# Design review: a nanobody against a thioredoxin domain-containing protein

The target, a thioredoxin domain-containing protein or one domain of it: MGTGSRAWIKPAIALAVIAGIGFTTYQSLNKHQSAPAVTFLGIKGEKITPDSLKGKVVMVNFWATSCTTCVAEMPEMVETYNKYKGQGLEFVAVAMKYDAPNYVVNFTETRQLPFKVALDVSGDAAKAYGDVSMTPTTFVIDKDGNIIKRYVGKPEFPALHALLEKALKG

The starting nanobody: EVQLVESGGGLVQPGRSLTLSCAASGFTVGSYLMGWYRQAPGKQRELVAAIFRGGSIEADSVKGRFTISRDNAKNSIYLQMNSLRPEDTALYYCAARDLLSRSGESYWGQGTQVTVSS

Computed backbone of the complex, before any changes:
């Protein structure tokens, strides 16, 4: 009685192992990276906390007043913010550590920037967002707090708007 | 001549409190971005807290335990340190950043030692 009914067990175990490996690989490839939990110091003296941004689509834009591309894109960033702010878009413009605080304040006031503007006092925000060194760099964060896009340089605004509209509806 | 003079450091037991002071001369603290930094042995200097205009932030490692404040009449800033832990042991520096500077912190104090130990 040495013939067993176990001939199917080996292929079933192999299929389960293969499915387990495939599932684990799929999850790793599809895992979204959570945005770092950073509190920003606003130029008006406000704290911009992770909790204050929950449930919104958030753009975090690293910039400097000395960055010509940053300055050139700012009108379109203002237009983007104004278009979507009523639908739950939040925008935080984070000045790099090396920029002068009063230049950031003066730029914000003279250009009448309508969104939040903050200072990366220690450089810890840029570090937390993956050692941001090039400006402009813009992150789009969905309502669940996951980074869904990173732009280095000026984004293509029609594509950005399409992304924001999808994220705002999700 | 600009000077930043820290005081108030010392040896304290875990769970206790200290208040650090930084007296400034040669400039008005309200006109600068003021901060407290610390450096533990073998570690890089890190921001602990900063104050700019009417607002402040604290590093995540000290959030809820440390508070920065400013007294314009005394031209000073303070760091209230509550619920001290051994890992808070460090040399604490007062620093000032000129608001027109793109060169980082403009002035540093000499530091005051805080040691948290049984």
């Amino acid at each position: 009685m040495g013939t067993g009914s176990r001939a199917w067990i080996k292929p079933a175990i192999a299929l389960a192992v293969i499915a387990g490996i495939g599932f684990t690989t799929y999850q790793s490839l599809n895992k979204h990276q959570s945005a770092p939990a950073v509190t920003f110091l606003g130029i008006k003296g406000e704290k911009i906390t992770p909790d204050s941004l929950k449930g919104k689509v958030v753009m975090v834009n690293f910039w400097a007043t000395s960055c010509t591309t940053c300055v050139a894109e700012m009108p379109e960033m203002v237009e983007t913010y104004n278009k979507y702010k009523g639908q739950g878009l939040e925008f935080v413009a984070v000045a790099m550590k090396y920029d002068a605080p009063n230049y950031v304040v003066n730029f914000t006031e003279t250009r009448q920037l309508p969104f939040k503007v903050a200072l990366d006092v220690s450089g810890d925000a840029a570090k937390a967002y993956g050692d941001v060194s090039m400006t402009p760099t813009t992150f789009v964060i969905d309502k669940d707090g996951n980074i869904i896009k990173r732009y280095v340089g000026k984004p293509e605004f029609p594509a950005l708007h399409a992304l924001l509209e999808k994220a705002l509806k999700g | 001549e600009v000077q930043l003079v820290e005081s108030g450091g010392g040896l304290v037991q875990p769970g206790r409190s200290l208040t650090l002071s930084c007296a400034a001369s040669g400039f008005t603290v309200g006109s600068y971005l003021m901060g407290w930094y610390r450096q533990a042995p073998g570690k890089q200097r890190e921001l602990v807290a900063a104050i700019f205009r009417g607002g402040s932030i604290e590093a995540d490692s000290v959030k809820g335990r440390f508070t920065i404040s400013r007294d314009n009449a005394k031209n000073s800033i303070y760091l209230q340190m509550n619920s001290l832990r051994p890992e808070d042991t460090a040399l604490y520096y007062c620093a000032a950043r000129d608001l027109l500077s793109r060169s980082g912190e403009s002035y540093w104090g000499q530091g005051t030692q805080v040691t948290v130990s049984s």

The site spans target strand residues Leu41, Ile43 and Leu119, nearby loops, and a helix bearing target Pro101, Asn102 and Val105. Initially, the binder's CDR2 loop lies over the strands, while CDR3 meets the helix and the loop before it.

Target residues are labelled as such, and all others belong to the binder. Numbering is sequential along each chain and follows no antibody scheme. Every structure and binding outcome here is a computational prediction, with nothing measured.

## The arginines of CDR2 and CDR3

The first variant combines p.Arg53Ile and p.Arg97Glu. Arg53 hydrogen-bonds to the backbone of target Ile43, and Arg97 to that of target Lys97 and Asp99. Predicted binding is far worse than that of the starting design. The model finds no reliable pose. Losing those bonds may be responsible, but the two effects cannot be separated.

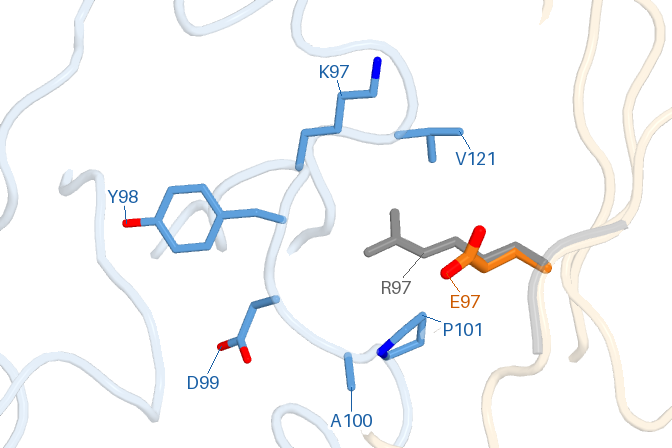
The p.Arg97Glu substitution, overlaid on the earlier pose near target Lys97, Asp99 and Pro101, with the old side chain gray, the new one orange and target residues blue. Here and below, any dashes link polar atoms that lie close in one sampled model; the discussion ignores those that don't recur across predictions.

The substitution p.Arg102Ser replaces an arginine that forms a salt bridge with target Asp99, hydrogen-bonds to target Thr65 and lies against target Tyr98, Ala100 and Tyr103. The variant shows better predicted binding and becomes the current lead.

The binder shifts, and Ser102 makes a backbone hydrogen bond to target Asn102. Gly54 and Gly55 pair with the backbone of target Gly45, and Ile57 reaches target Val121, while Leu33 and Phe52 lose some packing. The shorter side chain may let CDR2 settle more favorably.

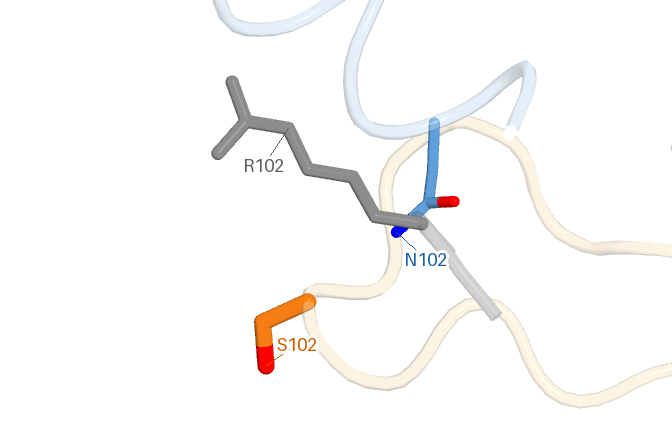
The p.Arg102Ser substitution beside target Asn102, with the old binder overlaid on the new pose.

## The hydrophobic contacts

Next, p.Phe52Leu accompanies p.Leu99Ile. Phe52 rests on target Ile43, and Leu99 on target Pro101 and Val105. This variant probably binds better, according to the model, and both substitutions are carried forward.

Leu52 touches target Leu41 as well as Ile43, Ile99 keeps both helix contacts, and Gly54 loses its backbone bond. A flexible aliphatic side chain at 52 may fit this nonpolar patch better than phenylalanine, though neither substitution can be credited alone.

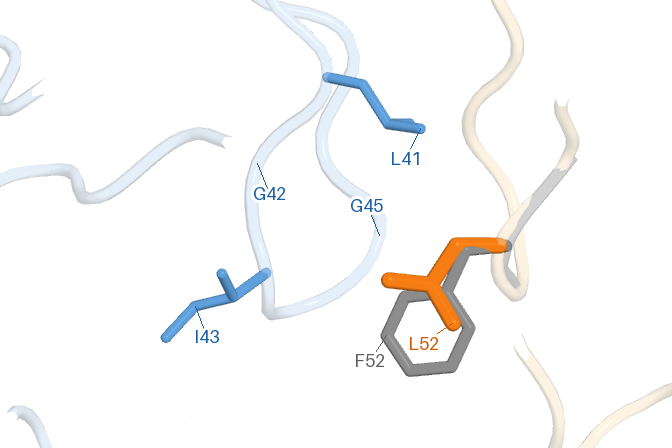
The p.Phe52Leu substitution beside target Leu41, Ile43 and Gly45.

The substitution p.Ile57Gln changes a side chain seated on target Leu41 and Val121. With it included, the binder is expected to underperform the current lead by a wide margin. Gln57 only grazes the patch, although Ala50 gains contact with target Val121. A polar amide is probably a poor replacement for hydrocarbon against these nonpolar residues.

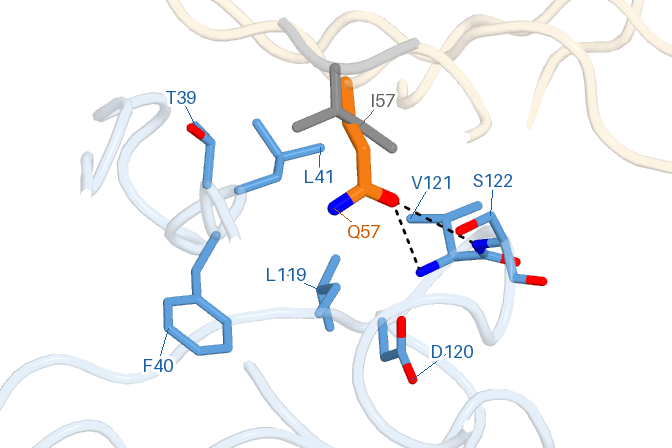
The p.Ile57Gln substitution among target Thr39, Leu41, Leu119 and Val121.

## The CDR2 glycines and the target helix

The substitution p.Gly54Asp adds a charged side chain where glycine just brushes target Gly45. According to the structural model, it sharply decreases binding. No dependable pose emerges, so contacts offer no explanation, but this version of the loop may need glycine's backbone freedom.

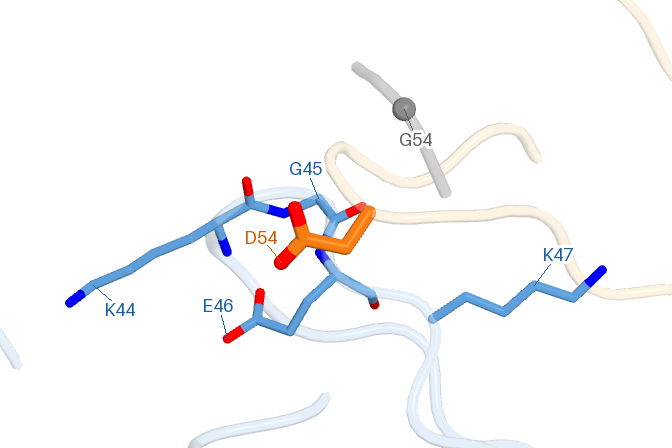
The p.Gly54Asp substitution, overlaid on the earlier pose near target Lys44, Gly45, Glu46 and Lys47.

Another variant pairs p.Gly54Asp with p.Arg97Glu. Gly54 lies at the edge of target Gly45, and Arg97 now rests on target Pro101. By prediction, this variant should bind far less tightly than the current lead. It too cannot be placed reliably, and the aspartate alone is enough to account for that.

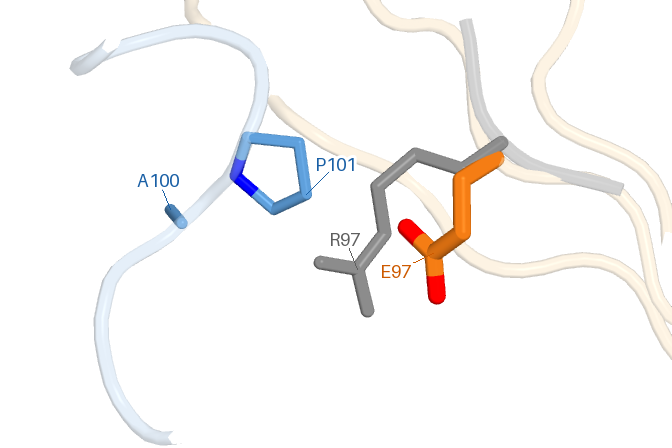
The p.Arg97Glu substitution, overlaid on the earlier pose near target Ala100 and Pro101.

The pair p.Gly55Glu and p.Ile99Val alters the glycine bonded to the backbone of target Gly45 and the isoleucine covering target Pro101 and Val105. Computed binding is much worse than that of the current lead. The pose is uncertain. Glutamate could disturb the backbone pairing and the smaller valine could weaken packing, but neither is tested alone.

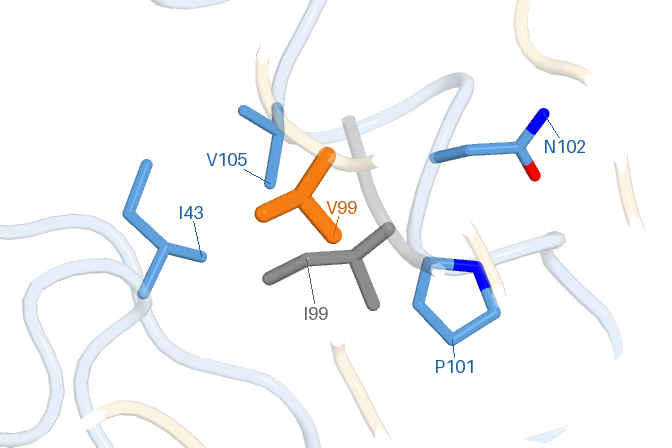
The p.Ile99Val substitution near target Ile43, Pro101, Asn102 and Val105.

## Around target Ile43 and Pro101

The substitutions p.Leu52Tyr and p.Ser102Pro come together. Leu52 contacts target Leu41 and Ile43, while Ser102 has its backbone bond to target Asn102. The variant probably binds about equally in the model, and the current lead stays.

Tyr52 adds contacts with target Lys44 and Gly45, and Pro102 retains the backbone bond. That bond apparently does not need serine's hydroxyl, and the broader contact brings no evident net gain.

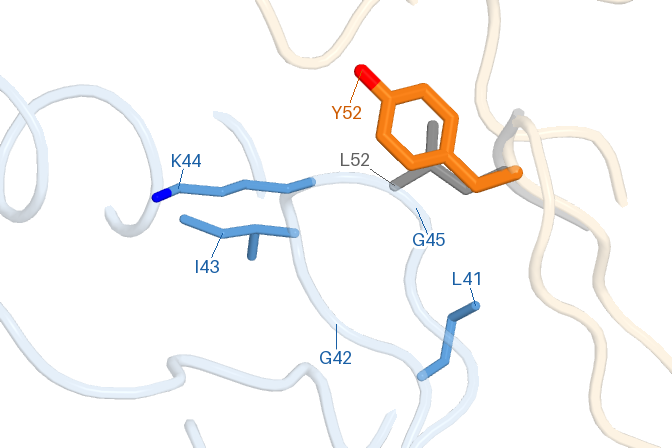
The p.Leu52Tyr substitution beside target Leu41, Ile43, Lys44 and Gly45.

Tested alone, p.Arg97Glu reverses the charge of the residue lying against target Pro101. With this change, the binder is expected to track the current lead closely, and the variant is not adopted. Glu97 makes the same contact, suggesting that in this pose the side chain's carbon stem matters more than its charge.

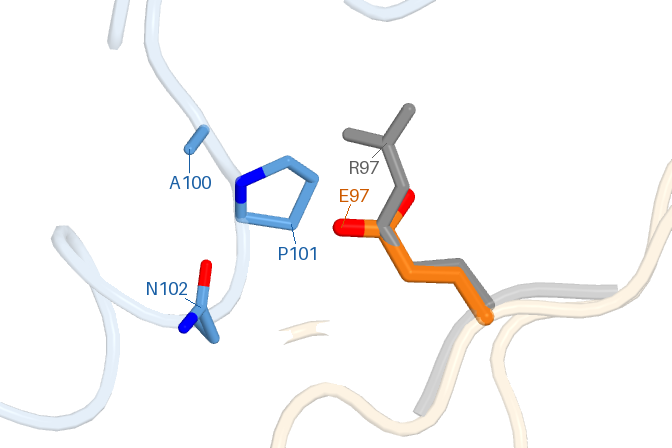
The p.Arg97Glu substitution beside target Ala100, Pro101 and Asn102.

## The margins of the site

The pair p.Ala59Tyr and p.Gly104Thr enlarges residues that only skim target Asp124 and Asn102, respectively. The variant shows much poorer predicted binding.

Tyr59 reaches target Ser122, Thr104 reaches target Tyr103, and Leu33 and Arg53 also gain contacts. However, Ile57 leaves target Val121, and Asp60 loses its backbone bond to target Asp124, along with their close approach of like charges. The added peripheral contacts may come at the cost of more valuable ones.

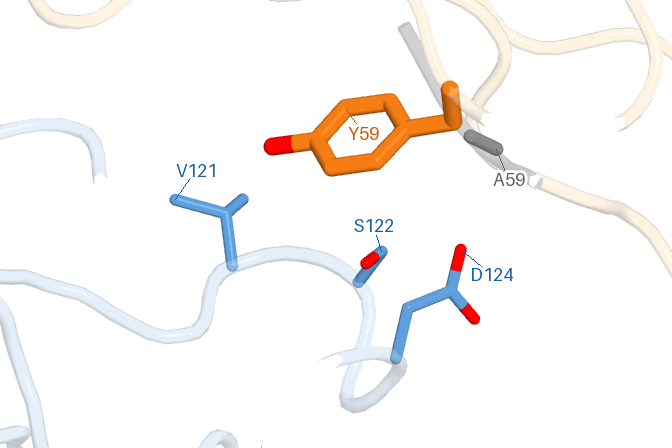
The p.Ala59Tyr substitution near target Val121, Ser122 and Asp124.

Next, p.Arg97Glu joins p.Leu100Tyr. Arg97 sits against target Pro101, whereas Leu100 scarcely reaches target Val105. According to the structural model, the pair increases binding, and this variant becomes the current lead.

Glu97 keeps its contact with target Pro101, although Leu33 loses its own. Tyr100 lies on target Val105 and hydrogen-bonds to the backbone of target Ile43. Since p.Arg97Glu alone is neutral, tyrosine probably supplies the gain, with its ring and hydroxyl bridging two parts of the site.

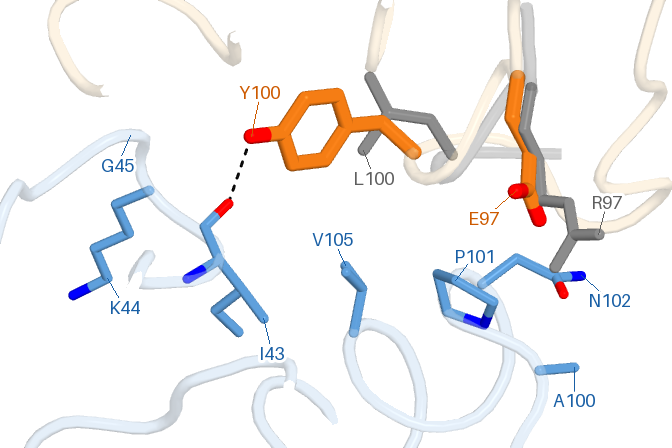
The p.Leu100Tyr and p.Arg97Glu substitutions with target Ile43, Pro101 and Val105.

## The CDR2 turn at target Gly45

The substitution p.Arg53Phe replaces an arginine now in only faint contact with target Lys44 and Gly45. The variant should bind about as well as the current lead, the model predicts, and is not kept. Phe53 lies against both residues and Tyr100 reaches target Glu109, but Leu52 loses target Gly45. These small changes may offset one another.

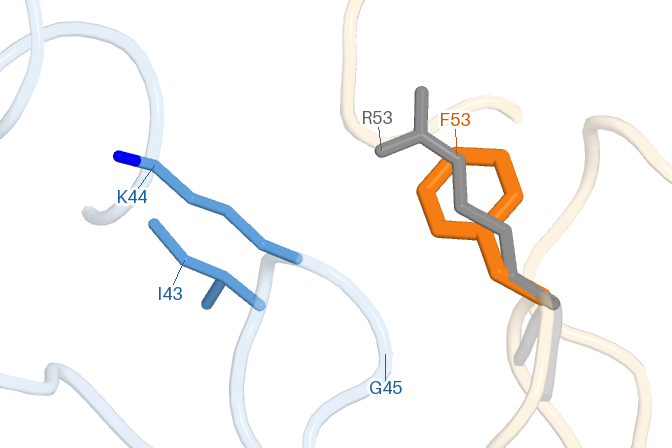
The p.Arg53Phe substitution beside target Ile43, Lys44 and Gly45.

The pair p.Arg53Gly and p.Gly54Asp changes two residues that lightly touch target Gly45, with Arg53 also brushing target Lys44. Predicted binding is on par with that of the current lead, which is retained.

Asp54 pairs backbone to backbone with target Gly45, while Ile57 loses target Leu41. Glycine at 54 is therefore not indispensable in the model. The new Gly53 may restore flexibility, or Tyr100, absent from the earlier aspartate variants, may steady the complex.

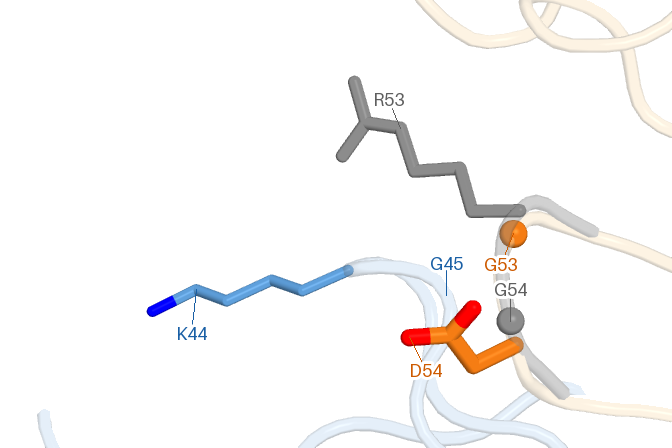
The p.Gly54Asp and p.Arg53Gly substitutions beside target Lys44 and Gly45.

## The helix face and the strands

The substitutions p.Ile57Trp and p.Ile99Phe introduce aromatic rings. Ile57 contacts target Thr39, Leu41 and Val121, and Ile99 covers target Pro101 and Val105. In the model, the variant probably binds far worse. No convincing pose remains, perhaps because one or both rings are too bulky for spaces that suit isoleucine.

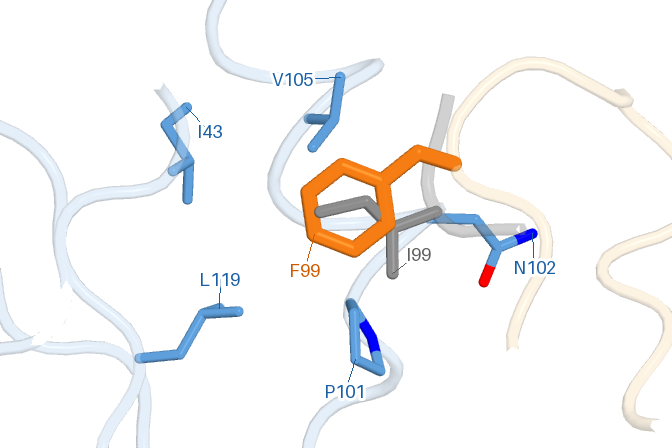
The p.Ile99Phe substitution among target Ile43, Pro101, Val105 and Leu119.

The pair p.Gly54Tyr and p.Ile99Leu changes the glycine bordering target Gly45 and the isoleucine on target Pro101 and Val105. With both included, the binder is expected to fall well short of the current lead.

The pose shifts, Tyr54 finds no stable partner, and Leu99 retains only target Pro101, which Leu33 also reaches. Tyr100 and Ser102 lose their hydrogen bonds. Bulk in the turn, altered branching at 99, or both could displace the binder.

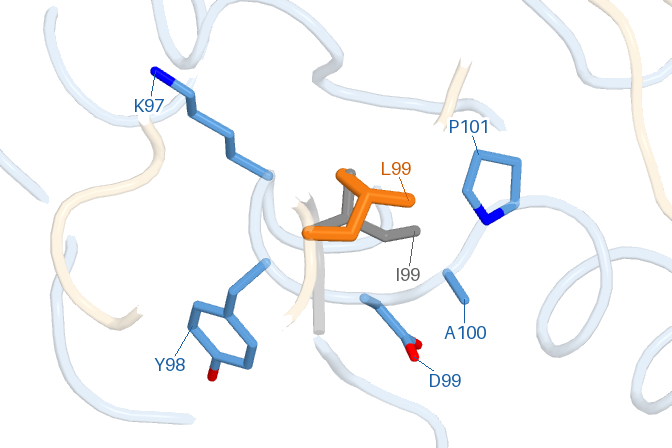
The p.Ile99Leu substitution near target Lys97 through Pro101, with the old binder overlaid on the new pose.

In CDR3, p.Asp98Gly accompanies p.Ser102Tyr. Asp98 makes only glancing contact with target Asn102, to which Ser102 has a backbone bond. The variant should, by prediction, bind far less tightly than the current lead. Its placement is unresolved. Glycine may loosen the loop, or tyrosine may restore unfavorable bulk where the arginine once sat.

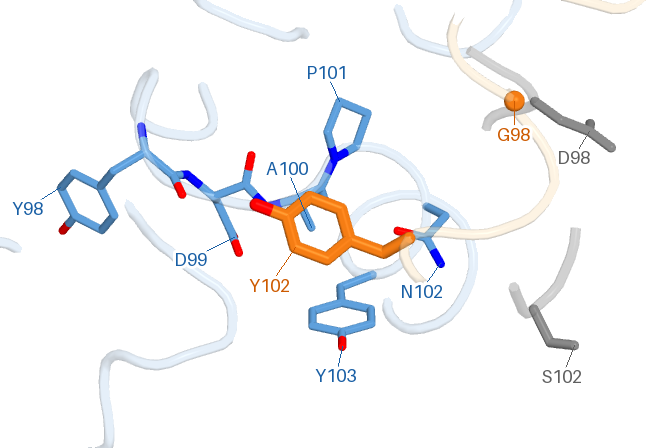
The p.Ser102Tyr and p.Asp98Gly substitutions, overlaid on the earlier pose near target Tyr98 through Tyr103.

The pair p.Ser56Trp and p.Glu97Ile replaces a serine that skims target Leu41 and Lys47 and a glutamate resting on target Pro101. According to the structural model, binding is essentially unaffected, and the current lead stays.

Trp56 lies against target Lys47. Ile97 largely withdraws from target Pro101 as Leu33 gains that contact, and Ser101 loses its backbone bond to target Asn102. The gains and losses plausibly cancel.

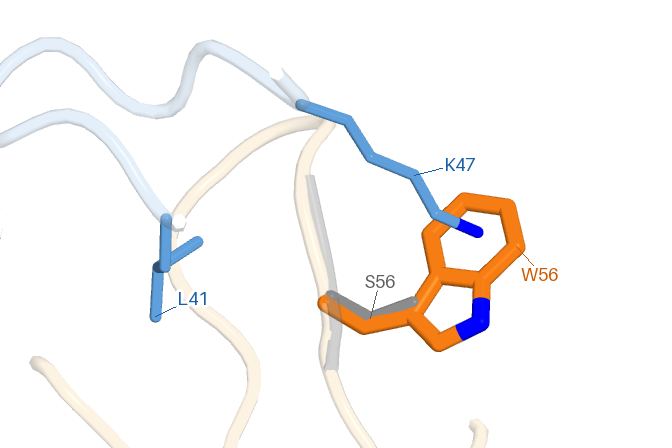
The p.Ser56Trp substitution beside target Leu41 and Lys47.

## The whole interface

The best design carries p.Phe52Leu, p.Arg97Glu, p.Leu99Ile, p.Leu100Tyr and p.Arg102Ser. It is predicted to bind far better than the starting nanobody, and its interface is modelled with confidence.

Its sequence: EVQLVESGGGLVQPGRSLTLSCAASGFTVGSYLMGWYRQAPGKQRELVAAILRGGSIEADSVKGRFTISRDNAKNSIYLQMNSLRPEDTALYYCAAEDIYSSSGESYWGQGTQVTVSS

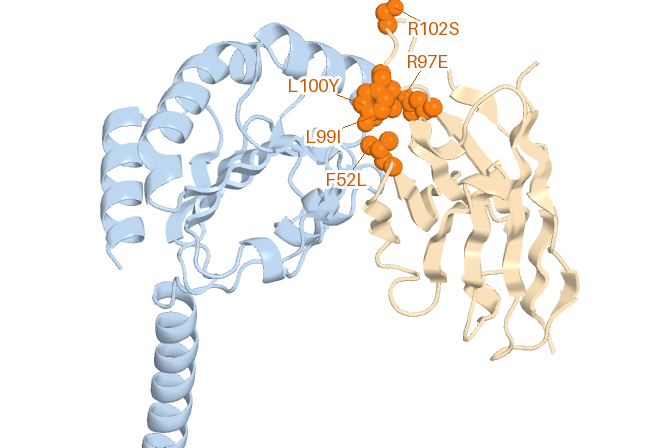
The final complex, with the target pale blue, the binder pale orange and side chains that differ from the start as orange spheres.

The predictions favor medium-sized aliphatic side chains on two patches: Ile57 on target Thr39, Leu41 and Val121, and Ile99 on target Pro101 and Val105. Leu52 covers target Leu41 and Ile43, though tyrosine appears acceptable there. Tyrosine is favored at 100, where it links target Val105 to the backbone of target Ile43. Framework Leu47 adds packing on target Val121 and Ser122.

Backbone hydrogen bonds complete the modelled interface, joining Gly55 to target Gly45, Asp60 to target Asp124, and Ser101 and Ser102 to target Asn102. A compact residue at 102 and a glycine-rich CDR2 turn are favored, while positions 53 and 97 accept varied chemistry in the final pose.

The predictions argue against a polar residue at 57 and against replacing Gly54 without compensation. On the weaker evidence of paired substitutions, they also discourage aromatic bulk at 57, 99 or 102, larger residues at 59 and 104, and replacing Gly55 or Asp98.